The binder, a nanobody, covers a largely helical face of a Rhizobium toxin, where aromatic and aliphatic side chains lie among polar and charged ones.

Target sequence: MSVKSRSCKLLPKARQDLEAIWRYTFETWSLQQANTYYSELIGCFPELAAGTARGRKVSGIKPDYLALACGSHFIIYKGDAQTLTIIRILHRRMNIAAHL

Starting binder: QVQLVESGGGLVQPGGSLRLSCAASGSISGILIMGWYRQAPGEQRESVASMNEFGMTLYADSVKGRFTISRDNAKNTVALQMNSLKPEDTAVYYCHAIGYRRRRPQEYWGQGTQVTVSS

Structure prediction before any mutation:
């Protein structure tokens, strides 16, 4: 485990994705379940930033983009040595390239 | 370590107002959701309101339009303005937060503050 983790940044669209998921889960089930699932999704960000979790390349999109399965969603991200950038959070049944 | 301390509970007549406050102490950078739950005697604890780190709010249907959650990032506090209070709002109100500890999401709960709405 690295002693130092990259900083993590959400692009505006990724923030919108996360908030839409939070609202959808609230409207479908409950606020408690929405908070629990929100926590699951954001719990993947530190693991990506530290390198303890790693996504896979996705064909048909930019070669530096990776996708990590987290709950029912893919976290689409890229990173350099200092910064991890969350690009989108898309449901696992979505076509990733079509929504980028 | 993060500790949550509620204040502002009390006895109020129906139609009245109260403002609850919750202060987070300790290192709290990375708090991602703050909010309020409540529990009446013999009932399950229920969510009341939550705010994410970007300021988006969600409210239980039973309080929508009457309660307003707000957050003061400079003081690491969350507040619940409760207007038009009804006897069914009588409960212990708990501050709730989700934040990172050692790079993992953790839930934090306050000890609770009593709100009693009666004539």
């Amino acid at each position: 485990m690295s002693v130092k983790s990259r900083s993590c940044k959400l692009l505006p669209k990724a923030r919108q994705d996360l908030e839409a998921i939070w609202r959808y889960t609230f409207e479908t089930w409950s606020l408690q379940q929405a908070n629990t699932y929100y926590s699951e999704l954001i719990g993947c960000f530190p693991e990506l930033a530290a390198g303890t979790a790693r996504g896979r390349k996705v064909s048909g999109i930019k070669p530096d983009y990776l996708a990590l399965a987290c709950g029912s969603h893919f976290i689409i991200y890229k990173g350099d040595a200092q910064t991890l950038t969350i690009i989108r959070i898309l449901h696992r049944r979505m076509n990733i390239a079509a929504h980028l | 370590q993060v500790q949550l301390v509620e204040s502002g509970g009390g006895l109020v007549q129906p139609g009245g107002s109260l403002r609850l406050s919750c202060a987070a102490s300790g290192s709290i950078s990375g708090i991602l959701i703050m909010g309020w739950y409540r529990q009446a005697p013999g009932e399950q604890r229920e969510s009341v309101a939550s705010m994410n780190e970007f300021g988006m709010t969600l409210y239980a249907d039973s309080v929508k339009g009457r309660f307003t959650i707000s957050r003061d990032n400079a003081k690491n506090t969350v507040a619940l303005q409760m207007n038009s209070l009804k006897p069914e709002d009588t409960a212990v109100y708990y501050c709730h937060a989700i934040g990172y500890r050692r790079r993992r999401p953790q839930e934090y709960w306050g000890q609770g503050t009593q709100v009693t709405v009666s004539s």

Residues are numbered sequentially along each chain, not by an antibody scheme. All structures and effects on binding here are a model's informed guesses, not measurements. Each round alters the current lead, initially the starting binder, and is compared with it.

## Round 1: S50D and H96F

Binder S50, in CDR2, lies against target W22 and L31 and hydrogen-bonds to N35. Binder H96, in CDR3, only grazes N35. The predicted consequence of S50D with H96F is greatly weakened binding. The model cannot place this variant reliably. Burying a charge or adding a bulkier ring could each be responsible.

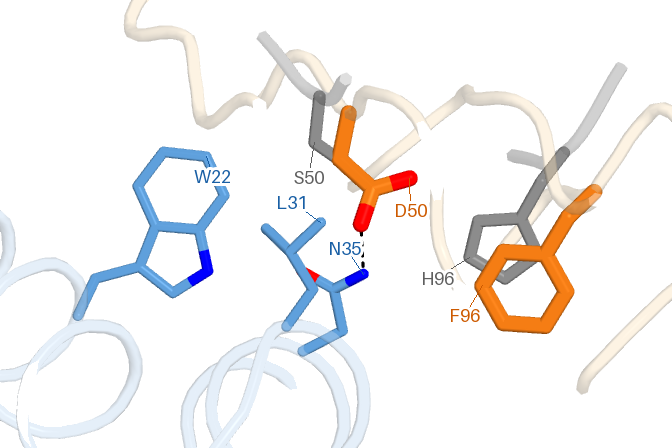
S50D and H96F near target W22, L31 and N35, with old side chains gray, new ones orange and target residues blue. Here and below, any dashes link polar atoms that lie close in one sampled model; a bond that most other predictions lack is treated as absent in the text.

## Round 2: E53Y and L58R

In CDR2, E53 hydrogen-bonds to target Y38, and L58 nestles among W22, R23, F26 and L31. Carrying E53Y and L58R, the binder is predicted to bind far worse than the current lead. No dependable pose emerges. Arginine plausibly suits that greasy patch poorly, especially beside target R23, though E53Y may contribute.

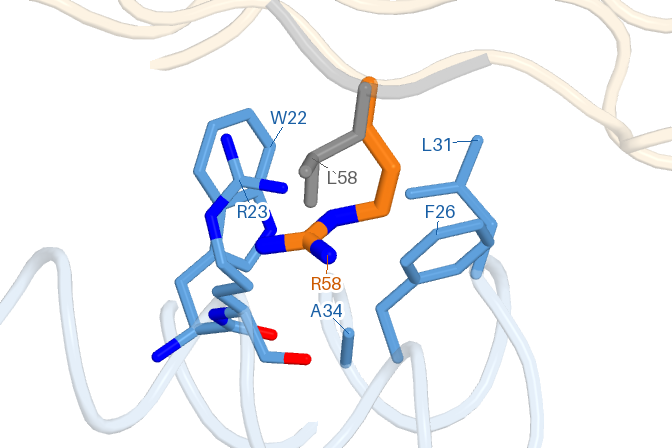
L58R, laid onto the earlier pose, with target W22, R23, F26 and L31.

## Round 3: N52R and L58V

N52, in CDR2, hydrogen-bonds to target E19 and touches W22 and Y38, while L58 occupies the neighboring hydrophobic patch. If we introduce N52R and L58V, we should expect much looser binding. The docking is uncertain. Arginine might crowd the aromatic rings, or the shorter valine might leave a gap.

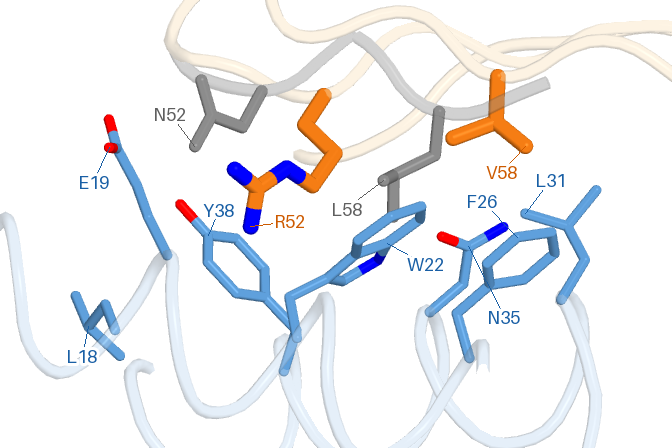
N52R and L58V with target E19, W22, F26, L31 and Y38.

## Round 4: F54W, L58F and P105Y

F54, in CDR2, contacts target L10, R15 and E19; L58 meets the W22 patch; and P105, in CDR3, rests against S39 and G43. The computed outcome of F54W, L58F and P105Y is a large loss of engagement. The model settles on no trustworthy arrangement. All three add bulk, so crowding is plausible.

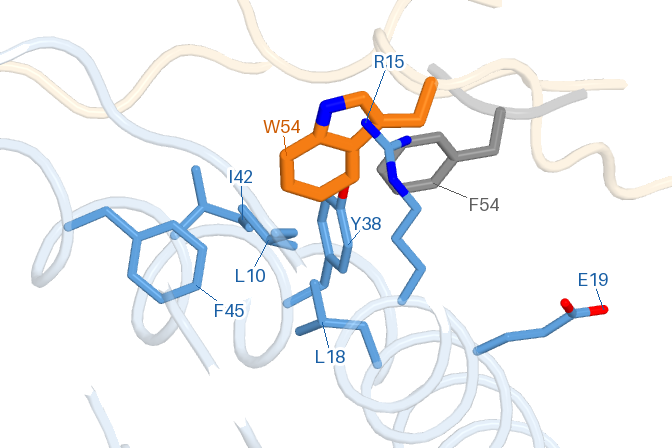
F54W with target L10, R15, E19 and Y38.

## Round 5: E53V

Binder E53 offers its carboxylate to the hydroxyl of target Y38. When E53V is modeled, the complex is strongly destabilized. Valine only brushes Y38, and binder N52 loses its hydrogen bond to E19. This position probably needs a polar group, and may also help align its neighbor.

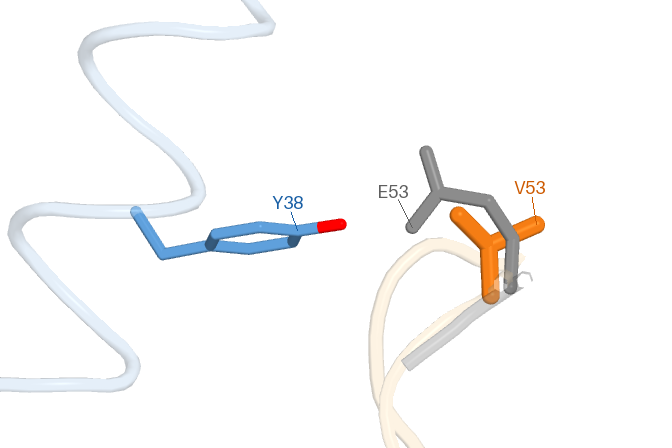
E53V beside target Y38.

## Round 6: F54M and R103H

F54 lies against target L10, R15 and E19. R103, in CDR3, touches P46 and hydrogen-bonds to the V3 backbone. The predicted consequence of F54M with R103H is weakened binding. Methionine contacts R15, L18 and Y38, and histidine hydrogen-bonds to E47. These apparently fail to repay the losses, which include the bond from binder N52 to E19.

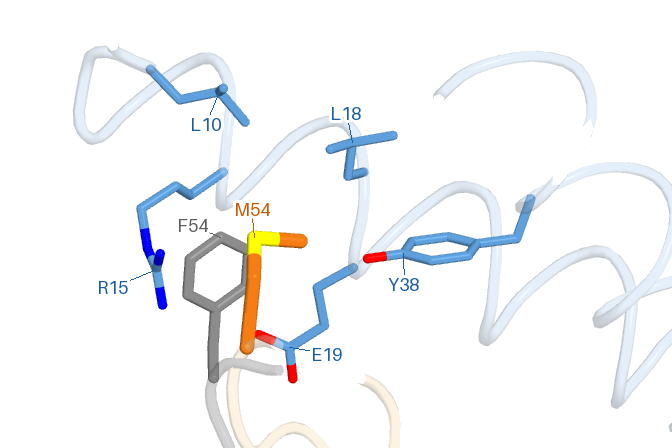
F54M with target L10, R15, L18, E19 and Y38.

## Round 7: N52K and M56D

N52 hydrogen-bonds to target E19, and M56, also in CDR2, spans E19, W22 and R23. Carrying N52K and M56D, the binder is expected to bind much like the current lead, which stays. The pose shifts, and lysine forms a salt bridge with E19 while aspartate brings a like charge close to it. Attraction and repulsion may roughly cancel.

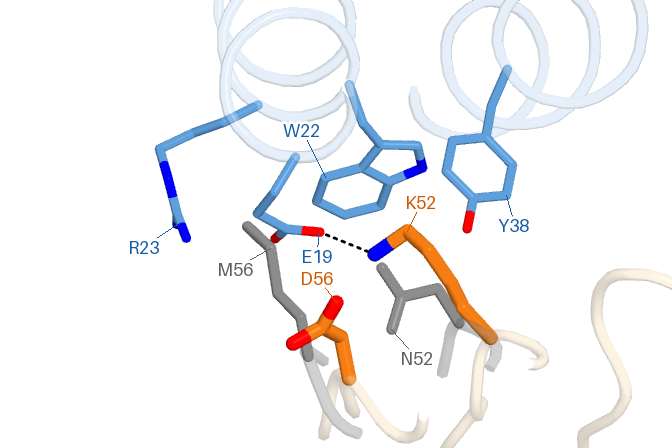
N52K and M56D with target E19, W22, R23 and Y38.

## Round 8: L58E and R103G

L58 sits among target W22, R23, F26 and L31, and R103 reaches V3 and P46. If we introduce L58E and R103G, the model shows far looser binding. It yields no reliable pose. Shielding glutamate from water is probably costly even with R23 nearby, though glycine could also loosen CDR3.

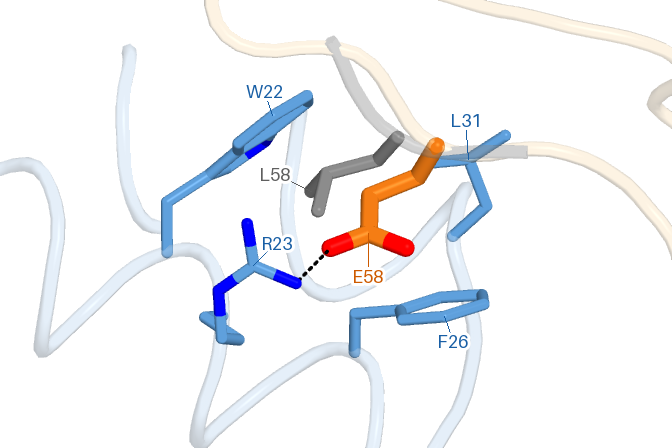
L58E with target W22, R23, F26 and L31.

## Round 9: F54Q

The ring of binder F54 rests against target L10, R15 and E19. The predicted outcome of F54Q for engagement of the target is a loss. Glutamine merely skims R15, and binder N52 and M56 lose their links to E19 and R23, respectively. A flexible polar side chain seems to support this loop less well.

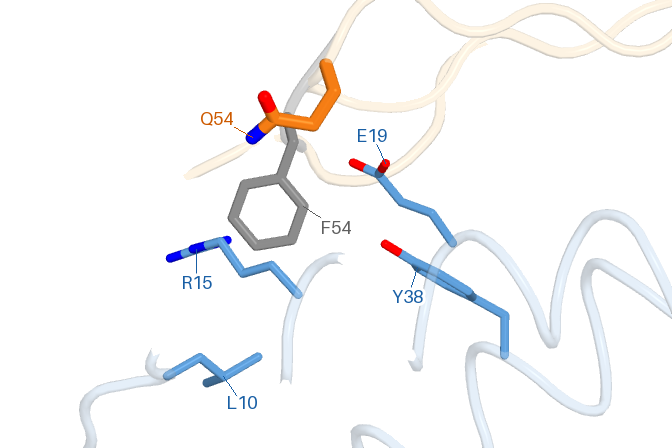
F54Q with target L10, R15, E19 and Y38.

## Round 10: I33V

I33, in CDR1, touches target W22, N35 and Y38. When I33V is modeled, the complex is destabilized. Valine keeps N35 and Y38 but misses W22, and binder N52 again loses its bond to E19. Being one carbon shorter, it probably cannot bridge the two aromatic rings.

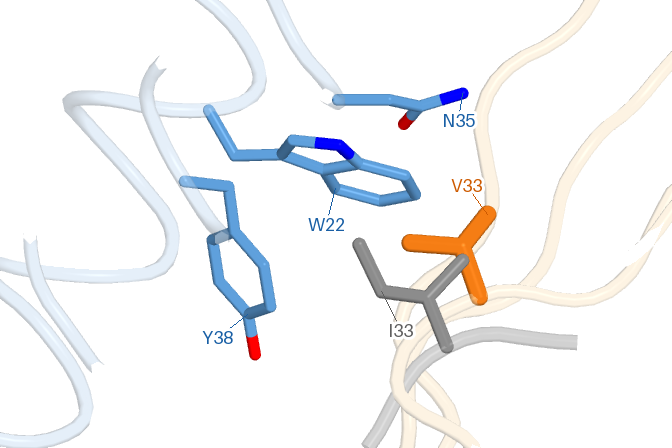
I33V with target W22, N35 and Y38.

## Round 11: N52H, E53I and R103W

N52 and E53 hydrogen-bond to target E19 and Y38, respectively, and R103 reaches V3 and P46. The predicted consequence of N52H, E53I and R103W is weakened binding. Histidine takes over the bond to Y38, isoleucine makes no lasting contact, and tryptophan spreads across R6, S7, C8, P46 and A49. That broad peripheral contact apparently cannot offset the changes in CDR2.

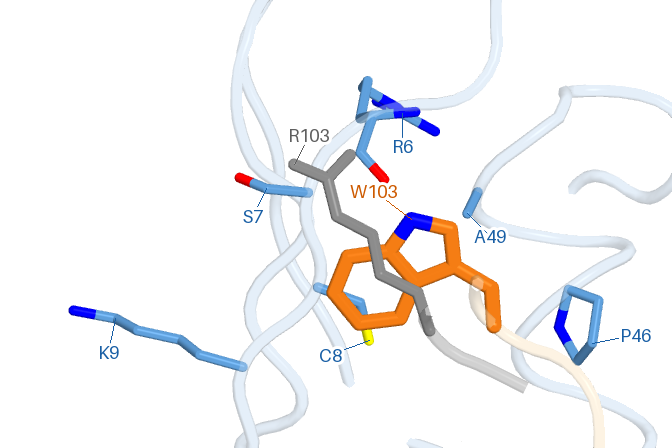
R103W, with the old binder laid onto the new pose, near target R6, S7, C8, P46 and A49.

## Round 12: L58F

Binder L58 contacts target W22, R23, F26 and L31. Carrying L58F alone, the binder is predicted to bind far worse than the current lead. Phenylalanine retains only F26 and L31, and binder I33 comes away from W22 and Y38. Hydrophobicity is evidently not enough: the larger ring probably props the surfaces apart.

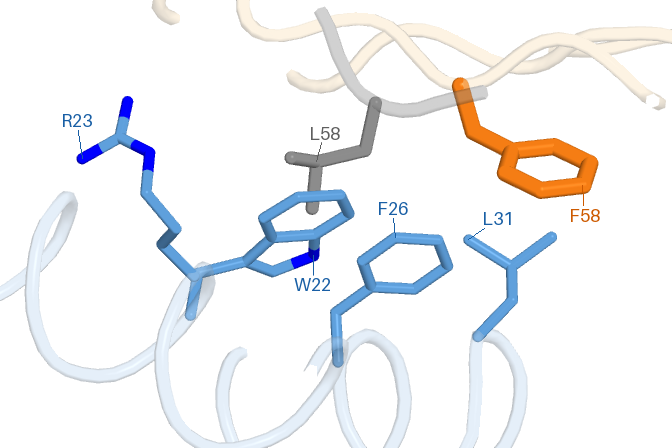
L58F with target W22, R23, F26 and L31.

## Round 13: F54V and I98Q

F54 meets target L10, R15 and E19, while I98, in CDR3, touches N35 and S39. If we introduce F54V and I98Q, we should expect roughly steady binding, so the current lead stays. Valine barely reaches R15 and E19, and glutamine lies against N35 and T36. New contacts from CDR1 and CDR3 may compensate, so a ring at 54 does not look indispensable.

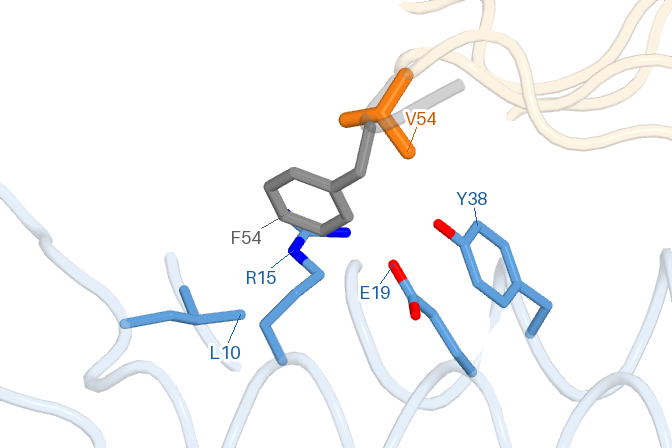
F54V with target L10, R15, E19 and Y38.

## Round 14: I33L, M34V and Y100L

I33 touches target W22, N35 and Y38, whereas its neighbor M34 has no lasting target contact. Y100, in CDR3, lies against I42 and P46 and hydrogen-bonds to the I42 backbone. The computed outcome of I33L, M34V and Y100L is an improvement, and this variant becomes the current lead. L33 keeps the same partners, while V34 and L100 make no steady contact. Leucine may fit better between the rings, but the contacts do not explain the gain or single out a substitution.

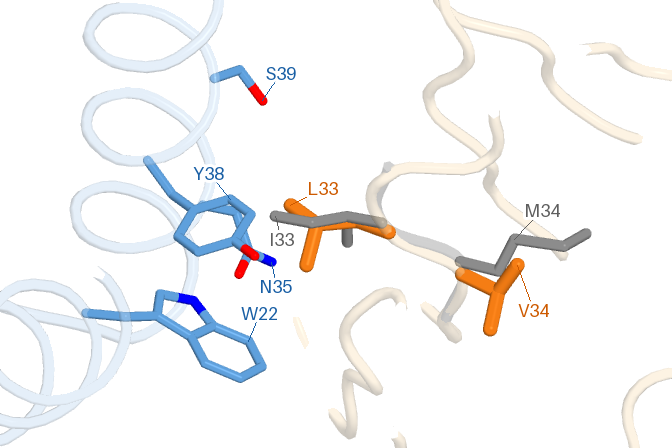
I33L and M34V with target W22, N35, Y38 and S39.

## Round 15: L33S and R103F

Binder L33 bridges target W22 and Y38 beside N35, and R103 touches P46. When L33S and R103F are modeled, the complex is severely destabilized. Its geometry is too uncertain to interpret. Small, polar serine likely leaves the rings uncovered, echoing I33V, although R103F may share responsibility.

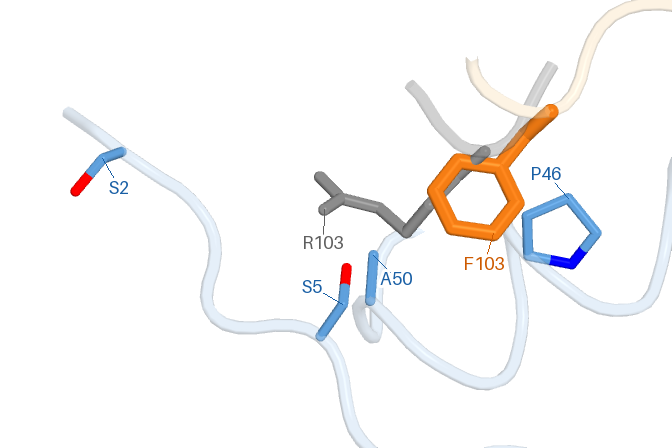
R103F with target S2, S5, P46 and A50.

## Round 16: N52V, F54Y and Y59F

In CDR2, N52 hydrogen-bonds to target E19, F54 touches R15, and Y59 grazes F26 and L31. The predicted consequence of N52V, F54Y and Y59F is weakened binding. The aromatic replacements keep their partners, but valine cannot bond to E19, and binder E53 loses Y38. Those missing polar links are the likeliest cause.

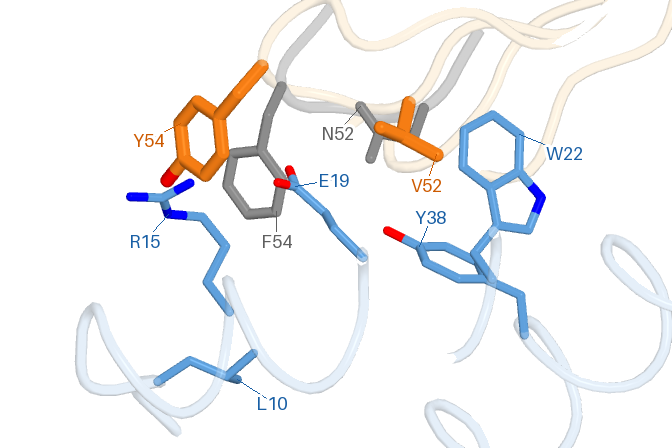
N52V and F54Y with target R15, E19, W22 and Y38.

## Round 17: L58F, Y59D and R103D

L58 fills the patch by target W22, Y59 skims F26 and L31, and R103 touches P46. Carrying L58F, Y59D and R103D, the binder is expected to bind far worse than the current lead. No credible pose is found. L58F was damaging alone and may suffice here, leaving the aspartates' effects unknown.

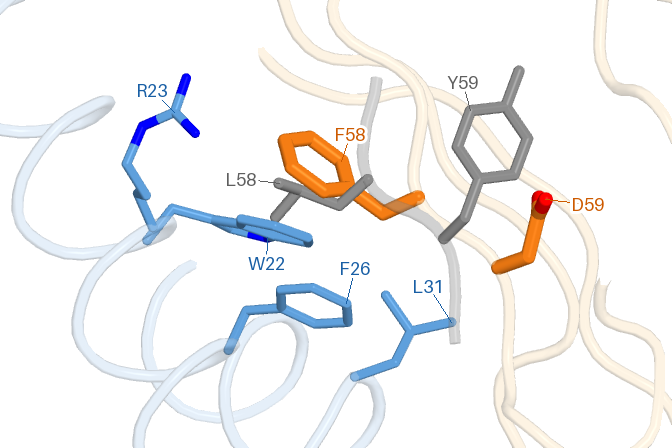
L58F and Y59D with target W22, R23, F26 and L31.

## Round 18: M56T

Binder M56 stretches across target E19, W22 and R23. If we introduce M56T, the model shows tighter binding, and this variant becomes the current lead. Threonine stays against W22 and adds a hydrogen bond to E19, which binder F54 also touches again. Its hydroxyl probably suits the carboxylate, without the repulsion that aspartate brought.

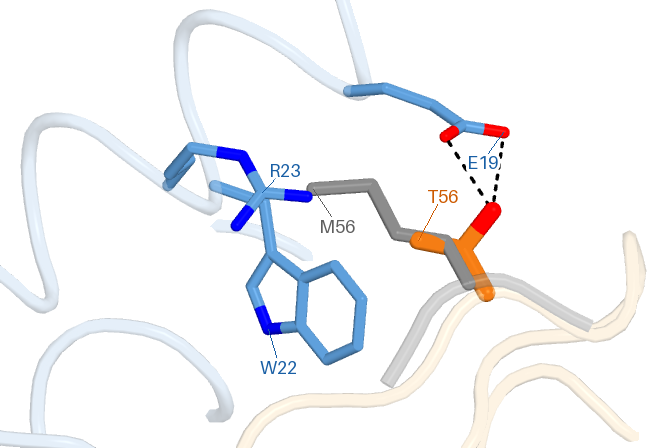
M56T with target E19, W22 and R23.

## Round 19: T57M and R102P

T57, in CDR2, only brushes target W22, and R102, in CDR3, has no lasting target contact. The predicted outcome of T57M with R102P is improved engagement, and both are kept. Neither new residue steadily touches the target, but the pose shifts: binder L32 moves from I42 to Y38, and framework S47 hydrogen-bonds to Q32. The effect is presumably indirect, perhaps through loop shape.

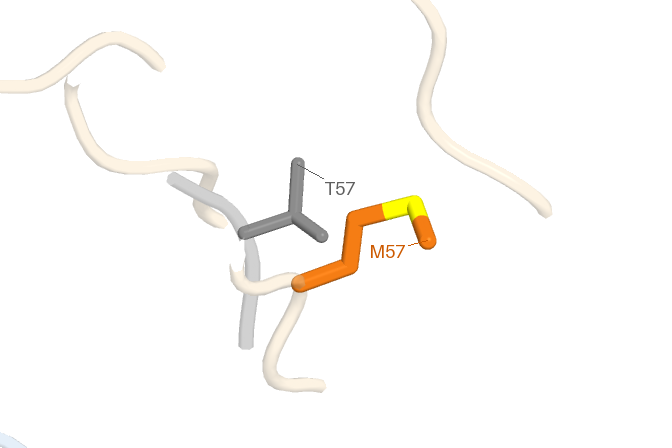
T57M, with no target residue close enough to be drawn.

## What the target wants

The best design combines I33L, M34V, M56T, T57M, Y100L and R102P. It is predicted to bind far better than the starting binder, with a confidently modeled interface.

Final binder: QVQLVESGGGLVQPGGSLRLSCAASGSISGILLVGWYRQAPGEQRESVASMNEFGTMLYADSVKGRFTISRDNAKNTVALQMNSLKPEDTAVYYCHAIGLRPRRPQEYWGQGTQVTVSS

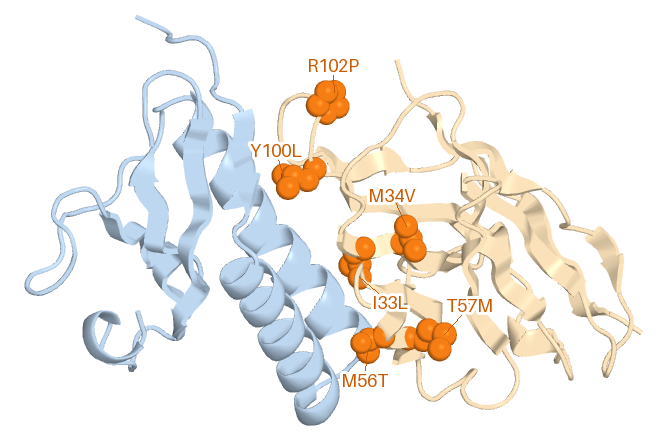
The final complex, with the target pale blue, the binder pale orange and side chains that differ from the start as orange spheres.

The predictions favor well-fitted aliphatic side chains around target W22: leucine at binder 33, bridging to Y38, and leucine at 58, reaching F26. Beside them, they favor hydrogen-bonding groups, with binder N52 and T56 facing E19, S50 facing N35, and S47 facing Q32 and N35. Binder E53 ends in a salt bridge with R15, which the ring of F54 also covers. In CDR3, nonpolar I98, L100 and P105 together cover target C8, L10, Y38, I42 and F45, while E107 hydrogen-bonds to S39, though no round isolates these positions.

The predictions argue most directly against phenylalanine at binder 58, shortening 33, valine at 53 and glutamine at 54. Charges at 50 or 58 also look unfavorable, though they were tried only alongside other substitutions.